User: The target is a solute-binding protein family 3/N-terminal domain-containing protein from Alphaproteobacteria: MEIARHLLPNLGVPSIQFIETEFSELLDGLTDGRWAMTTGLFITEARRERVDFSRPIWELPDGLLIRSETAADIHGYTSLAQSPTRRLGIIQDQVQHQTARRLGVPNDRISLFNTYEAAAHAVRAGTIDAYASVALAHRGHLALNPDPYLTVVEVPSTEKPPERGGFAFAKTDASLRQAVDTALTAFVNTPPHHALAARFGFSLPA

The starting nanobody is: DVQLQASGGGSVQAGGSLRLSCVASQNILLFDFMGWYRQVPGSQRERVALIGLFITQIAGSVEGRFTISRDNAKNSIYLQMNNLKPEDSAVYYCRASDDGGYWGQGTQVTVSS

The two are predicted to dock like this:
């Protein structure tokens, strides 16, 4: 919504009403012509069968919550895997466990937790060195609970591609999608774009 | 499979407040939206509030009285309900939406005159 509000006046596109509706109808409304564009949605292969998407407007990379003093040493899952001693915490049954194992973090250096607070406390206390989740979750926690001794390291996309979001369009409306993509290209790295990313804590696609 | 556990319902006098909580078994950041719905017997469920990464929406019937929020770290969303009225009495459900959607069990809210 906020990114769209910055883009639409600059495109010369007629005002697009952001229609309040149930999620189940968002894609149907594009194909039925009830609206021209959606709010940002996750880009998935299943959804691409029905609709087209803009270029990504946000990313949700994994992030490691670490002690600030270790920031020079911990860069992602692979730096944990290559360390002989670093320990990783993960919430039980979350996807980060599979990701860490795939990237070579030994199981005997992974601790499973039931709550965010327990895992974050373990990082702070030094019983683990990193806690893997979505980076935005860690930034949200630190925004509400400031702690100069903790920081968040984003996992590089080469280790794990982030989930991405974009505006959705009817497949028959390629010209609007292309106009929005052009406006998005002009918007990226502008001061308003950086302000939105900082305000909401999301990562900016390059 | 995703589980949603709603709580915080109960009985309250008109003008009172309640706070509903919903905890998800999965990371809530990975759903397009989460929300609160309510159902009075004999009616369809109606959306009360919706929250996504960049959007919050509150139904017009409760605007100014209800607020939706989330705590991404706790995998939880909340509905703060202030200045409750008898017509707010319903079973309240939380939902996590993607292509399929998931529903929590309901929690009863009863507002006495």
């Amino acid at each position: 919504m906020e990114i769209a509000r910055h883009l639409l006046p600059n495109l010369g596109v007629p005002s697009i009403q952001f229609i309040e509706t149930e999620f189940s109808e968002l894609l149907d409304g594009l194909t039925d012509g009830r609206w021209a564009m959606t709010t940002g949605l996750f880009i998935t292969e299943a959804r691409r069968e029905r609709v087209d998407f803009s270029r990504p407007i946000w990313e949700l990379p994994d992030g490691l919550l670490i002690r600030s003093e270790t920031a020079a040493d911990i860069h992602g899952y692979t730096s944990l895997a290559q360390s002989p001693t670093r320990r990783l915490g993960i919430i039980q049954d979350q996807v980060q466990h599979q990701t860490a194992r795939r990237l070579g973090v030994p199981n005997d250096r992974i601790s499973l937790f039931n709550t965010y607070e327990a895992a974050a406390h373990a990082v702070r206390a030094g019983t683990i060195d990193a806690y893997a989740s979505v980076a935005l979750a860690h930034r949200g926690h630190l925004a509400l609970n400031p702690d100069p001794y903790l920081t968040v390291v984003e996992v590089p996309s080469t280790e794990k591609p982030p989930e991405r979001g974009g505006f959705a369009f009817a497949k028959t409306d390629a010209s609007l999608r292309q106009a929005v993509d052009t406006a998005l290209t002009a918007f990226v790295n502008t001061p308003p774009h950086h302000a939105l990313a900082a305000r909401f804590g999301f990562s900016l696609p390059a | 499979d995703v589980q949603l556990q709603a709580s915080g319902g109960g009985s309250v006098q008109a003008g009172g407040s309640l706070r509903l909580s919903c905890v998800a078994s999965q990371n809530i950041l990975l759903f397009d939206f989460m929300g609160w719905y309510r159902q009075v017997p004999g009616s369809q469920r109606e959306r009360v509030a919706l929250i996504g990464l960049f959007i919050t929406q509150i139904a017009g019937s409760v605007e100014g009285r209800f607020t939706i929020s989330r705590d991404n770290a706790k995998n939880s969303i909340y509905l703060q309900m202030n200045n409750l009225k008898p017509e707010d009495s319903a079973v309240y459900y939380c939902r996590a939406s993607d292509d399929g959607g998931y529903w929590g069990q309901g929690t009863q809210v009863t507002v006495s005159s």

Where do they meet?

Expert: All structures and binding effects here come from computation, not from experiment. Numbering runs sequentially along each chain.

In the binder's CDR1, N27, L29 and L30 lie against target V134, while F33 sits among target F23, L26, T39 and L41. Binder D32 hydrogen-bonds to the backbone of target F42 and, like D99 in CDR3, forms a salt bridge with target R47. In CDR2, L53 and F54 meet a hydrophobic patch around target W58. The framework reaches target E22 and E117.

User: What does L29→E + F31→S + D32→Y do?

Expert: Predicted binding is sharply reduced, and the variant cannot be placed reliably on the target. Binder D32 gives up the charge that pairs with target R47, while E29 brings a charge where leucine meets nonpolar target V134, L136 and A137. Either could be costly; binder F31 only grazes the target to begin with.

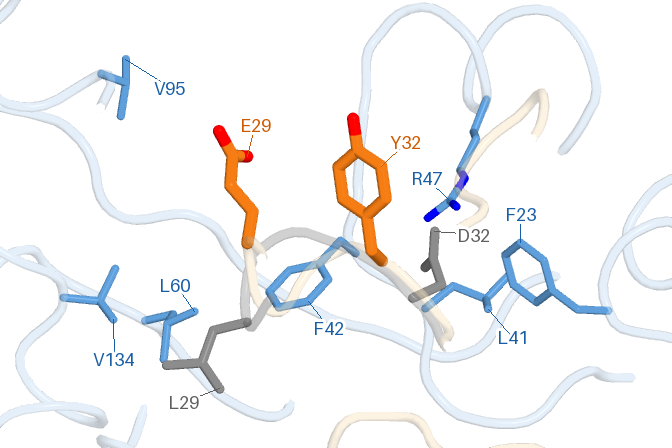
D32→Y and L29→E near target F42, R47 and V134, with old side chains gray, new ones orange and target residues blue. These views use one predicted model apiece and draw its polar contacts as dashes; the text counts only contacts that most of the models share.

User: And L29→I + F33→Y + F54→Y?

Expert: This is predicted to destabilize the complex severely, leaving no dependable model. Binder F33 and F54 both occupy largely hydrophobic sites, the latter by target W58, F200 and F202. Added hydroxyls may be hard to accommodate there, though their effects cannot be separated from the reshaping at 29.

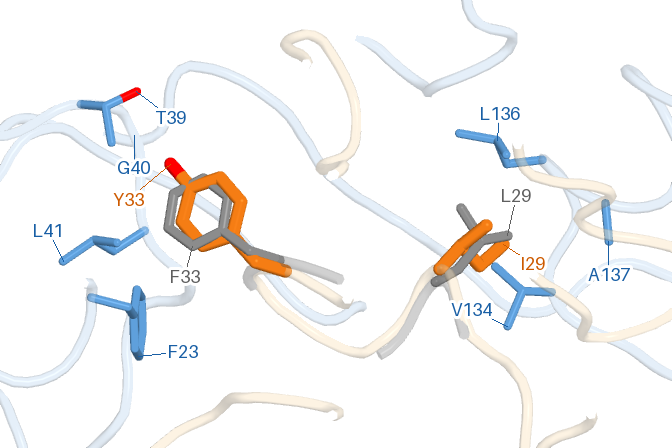
L29→I and F33→Y with target F23, T39, L41 and V134.

User: What about L30→P + I55→Y + D98→L?

Expert: Predicted binding falls steeply, with no clear docking arrangement. Binder L30 touches target V134, but I55 and D98 contribute little contact. Proline might distort CDR1; the contacts alone do not explain so large a loss.

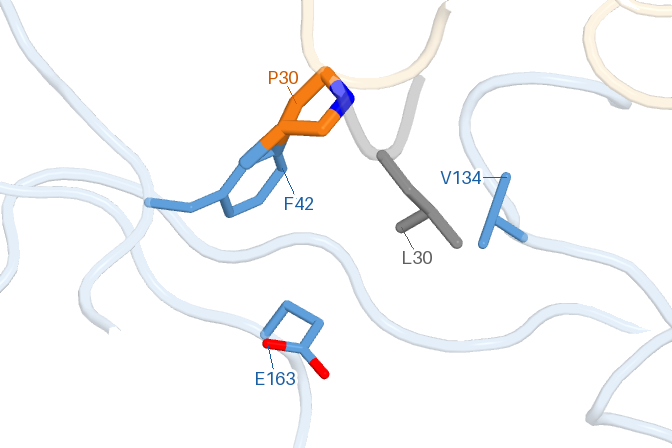
L30→P beside target F42, V134 and E163.

User: How does F54→W + Q57→K fare?

Expert: Predicted binding is reduced. Binder W54 keeps the aromatic neighbours of F54, and K57 gains a salt bridge to target E20. However, binder F33 loses target L26, and binder Y37 and R95 lose contacts with target E22, suggesting that the local gain comes with a shifted fit.

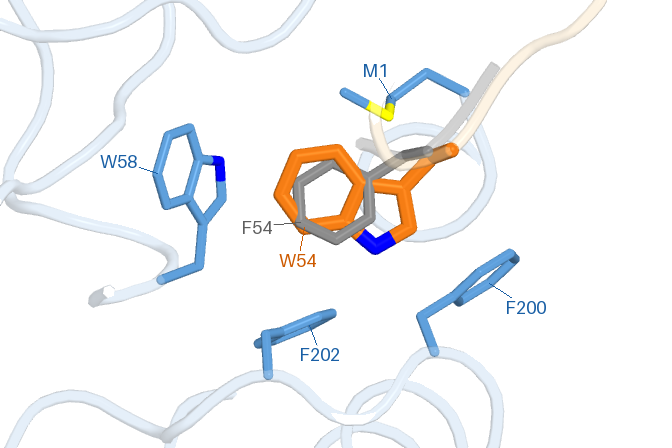
F54→W among target W58, F200 and F202.

User: What happens with L53→M + T56→I + S97→D?

Expert: The variant is predicted to stabilize the complex and becomes the best design so far. Binder M53 retains target W58 and L60 and adds F202, perhaps because methionine is longer and more flexible. Neighbouring F54 now also reaches target I3 and I57. Binder I56 makes no lasting contact, D97 still rests on target F23, and the bridge from binder R95 to target E22 disappears. All three substitutions carry forward and share the credit.

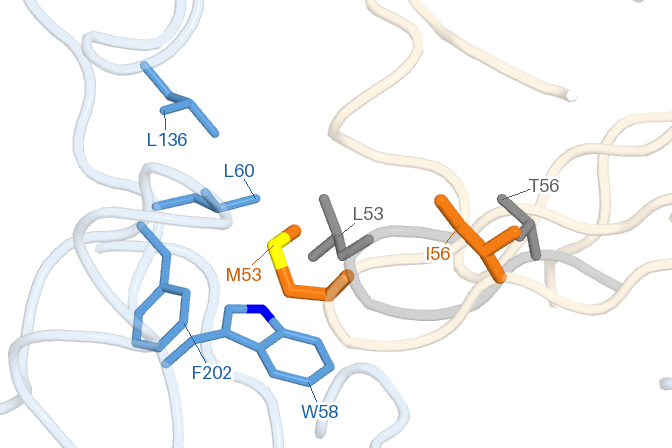
L53→M and T56→I near target W58, L60 and F202.

User: From there, Q26→N + F54→Y + D97→A?

Expert: Predicted binding is reduced. Binder Y54 trades target I57 and F202 for A197 and F200, possibly to make room for its hydroxyl. Binder N26 loses the backbone hydrogen bond that Q26 makes to target D93. A97 keeps target F23, but binder F33 slips off target T39.

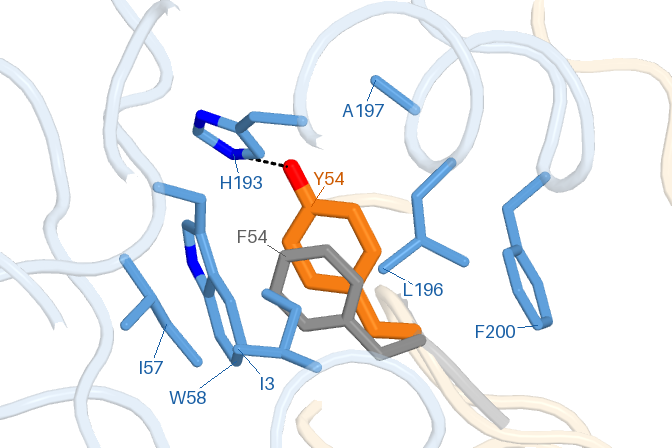
F54→Y with target I3, I57, W58, A197 and F200.

User: And D32→A + F54→I + D99→Q?

Expert: A large destabilization is predicted, and the binder's position becomes uncertain. Both binder aspartates that pair with target R47 are neutralized, a plausible cause, although the ring lying against target W58 goes too.

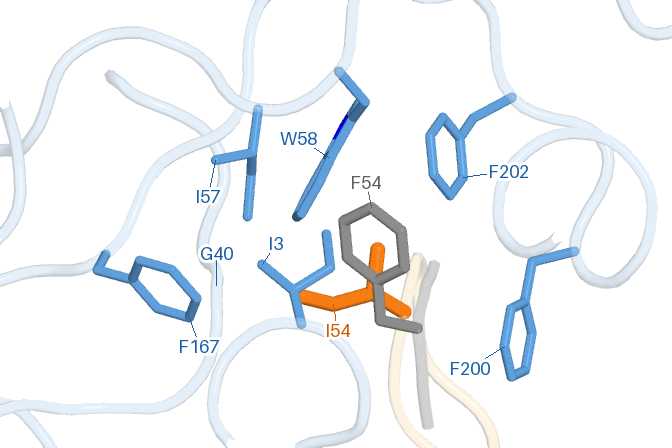
F54→I near target I3, W58 and F202.

User: What of L29→I + L30→G + F31→A + I55→L?

Expert: This is predicted to destabilize the complex. Binder I29 exchanges target A137 for L60, L55 picks up target M1, and N27 leaves target V134. Binder positions 30 and 31 hardly touch the target before or after, so trimming them may instead loosen CDR1.

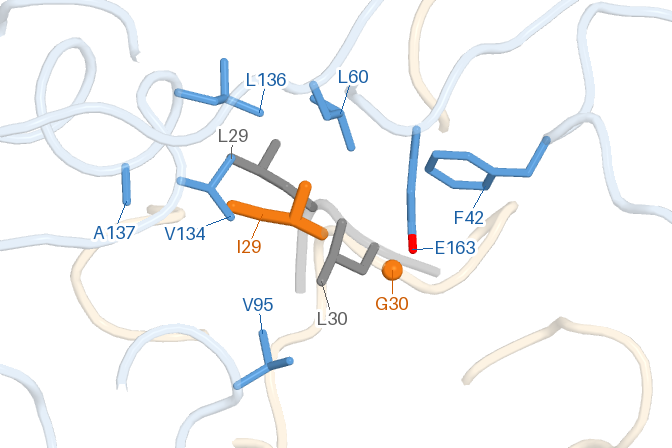
L29→I and L30→G by target F42, L60, V134 and L136.

User: Next, L29→N + F33→D + D99→G?

Expert: Predicted binding is greatly reduced, with no trustworthy bound structure. Aspartate replaces the binder ring that covers target F23, T39 and L41, polar asparagine replaces the leucine at target V134, and glycine cannot pair with target R47. Any of these might be responsible.

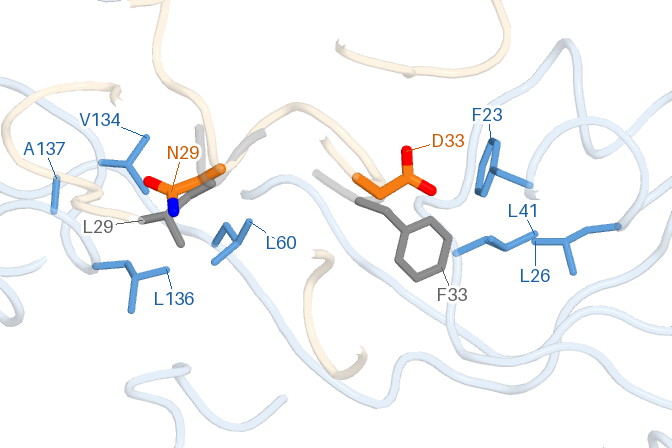
L29→N and F33→D with target F23, L41 and V134.

User: How about L30→F + D32→E + F54→S + I55→Q?

Expert: Predicted binding is reduced. Binder E32 preserves the links to target F42 and R47, F30 gains packing around target V134, and Q55 hydrogen-bonds to target T39. But little S54 only brushes the patch around target W58, and that lost hydrophobic contact may outweigh the gains.

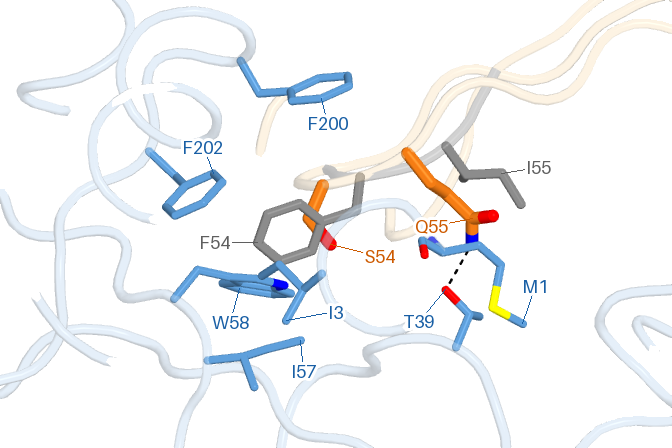
F54→S and I55→Q near target M1, T39, W58 and F202.

User: What does F31→M + F54→M give?

Expert: Predicted binding is improved, making this the best design so far. Binder M54 keeps target I3, I57, W58 and F202, so that site apparently needs no aromatic ring. M31, like F31, merely skims target F42. No contact gain explains the result: the backbone hydrogen bond from binder 54 to target M1 actually goes, as does binder N27's contact with target V134. Both methionines stay.

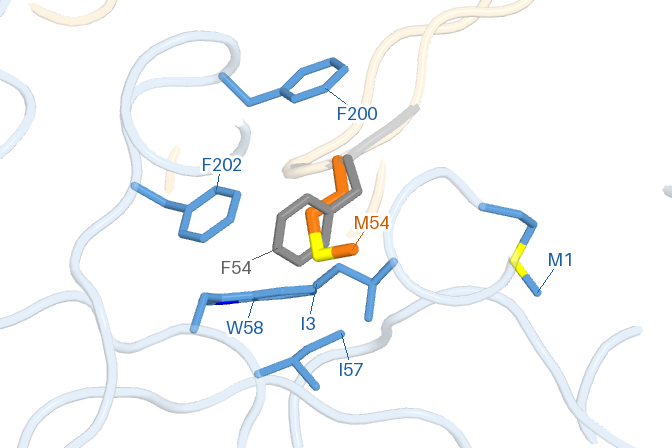
F54→M among target I3, I57, W58 and F202.

User: Then F33→G + M54→I + I55→F?

Expert: The complex is predicted to be destabilized. Glycine vacates binder F33's place against target F23, T39 and L41. Binder F55 reaches F23 and T39, and I54 still meets target W58 and F202, yet these apparently do not compensate.

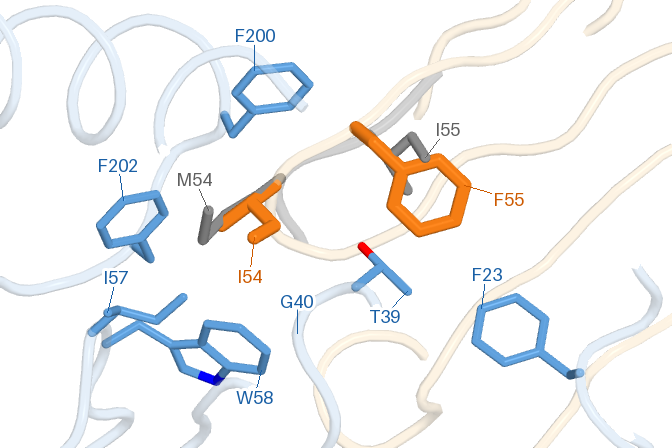
M54→I and I55→F with target F23, T39, W58 and F202.

User: And L29→Y + G52→A + D98→N + G100→D?

Expert: Predicted binding is improved, and all four substitutions enter the best design so far. Binder Y29 keeps target V134 but releases L136 and A137, while A52, N98 and D100 make little or no contact. Elsewhere, binder N27 gains a hydrogen bond to target Q94, I55 settles on target T39 and N72 on target L136, though F33 loses target L41. The benefit may therefore be indirect, through loop positioning.

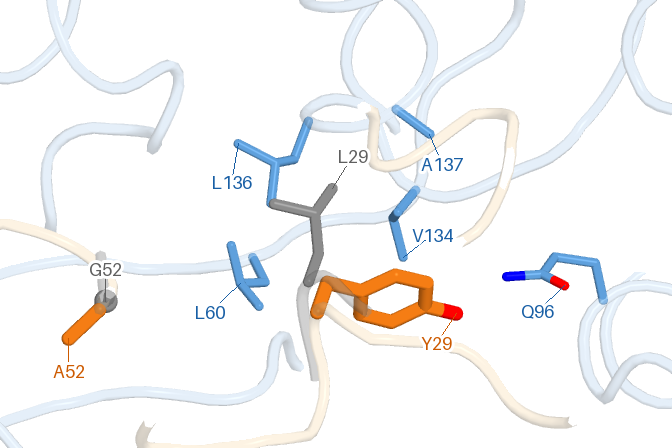
L29→Y and G52→A near target V134, L136 and A137.

User: What about L30→V + D97→E + D99→L?

Expert: Predicted binding drops heavily, and no convincing complex emerges. Leucine cannot replace binder D99's salt bridge to target R47, the likeliest explanation. Lengthening binder 97 beside target F23 could also matter, whereas L30 has scant contact to lose.

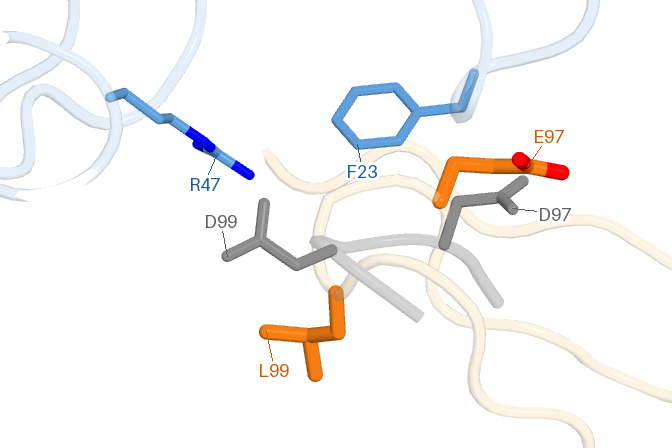
D99→L and D97→E beside target F23 and R47.

User: And N27→G + F33→L?

Expert: Predicted binding is reduced. Binder G27 loses the hydrogen bond to target Q94. L33 holds target F23 but no longer reaches L26 or T39, suggesting that leucine underfills the site. Binder Y37 and Q57 also let go of target E22 and E20, respectively.

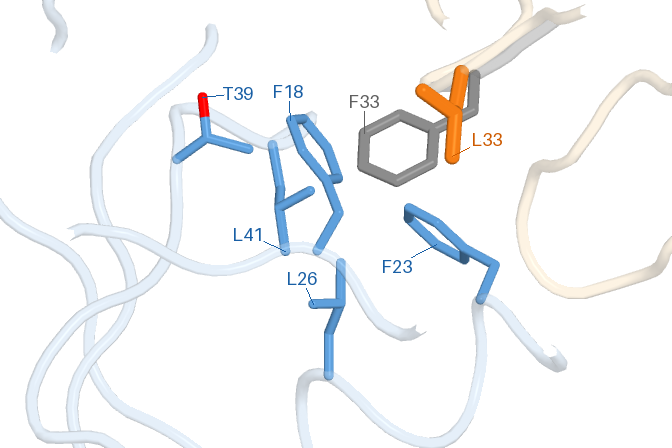
F33→L with target F23, L26 and T39.

User: Which design is best overall?

Expert: The one carrying L29→Y + F31→M + G52→A + L53→M + F54→M + T56→I + S97→D + D98→N + G100→D. Its predicted binding is much improved over the start, and its interface is modelled with confidence.

Its sequence is: DVQLQASGGGSVQAGGSLRLSCVASQNIYLMDFMGWYRQVPGSQRERVALIAMMIIQIAGSVEGRFTISRDNAKNSIYLQMNNLKPEDSAVYYCRADNDDGYWGQGTQVTVSS

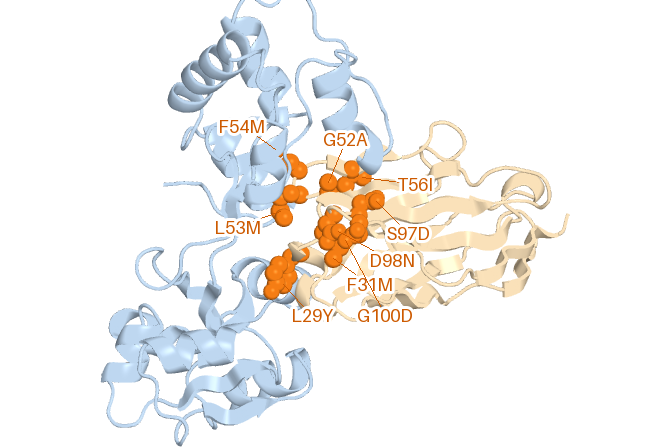
The whole final complex, with the target pale blue, the binder pale orange and side chains that differ from the start as orange spheres.

User: What does this target want from a binder?

Expert: Substitutions always come in groups here, so single-position preferences are inferences. The predictions favor acidic side chains at binder 32 and 99, facing target R47, and phenylalanine at 33, against target F23, L26 and T39. They favor flexible hydrophobic residues at binder 53 and 54, ideally methionines, around target W58 and F202. Binder 29 suits tyrosine or leucine against target V134, while binder N27, Y37 and K74 supply polar links to target Q94, E22 and E117.

The predictions argue against removing either acid, replacing F33, putting serine or a larger ring at 54, or placing a small polar or charged residue at 29. An extra salt bridge or hydrogen bond need not improve predicted binding when packing is lost elsewhere.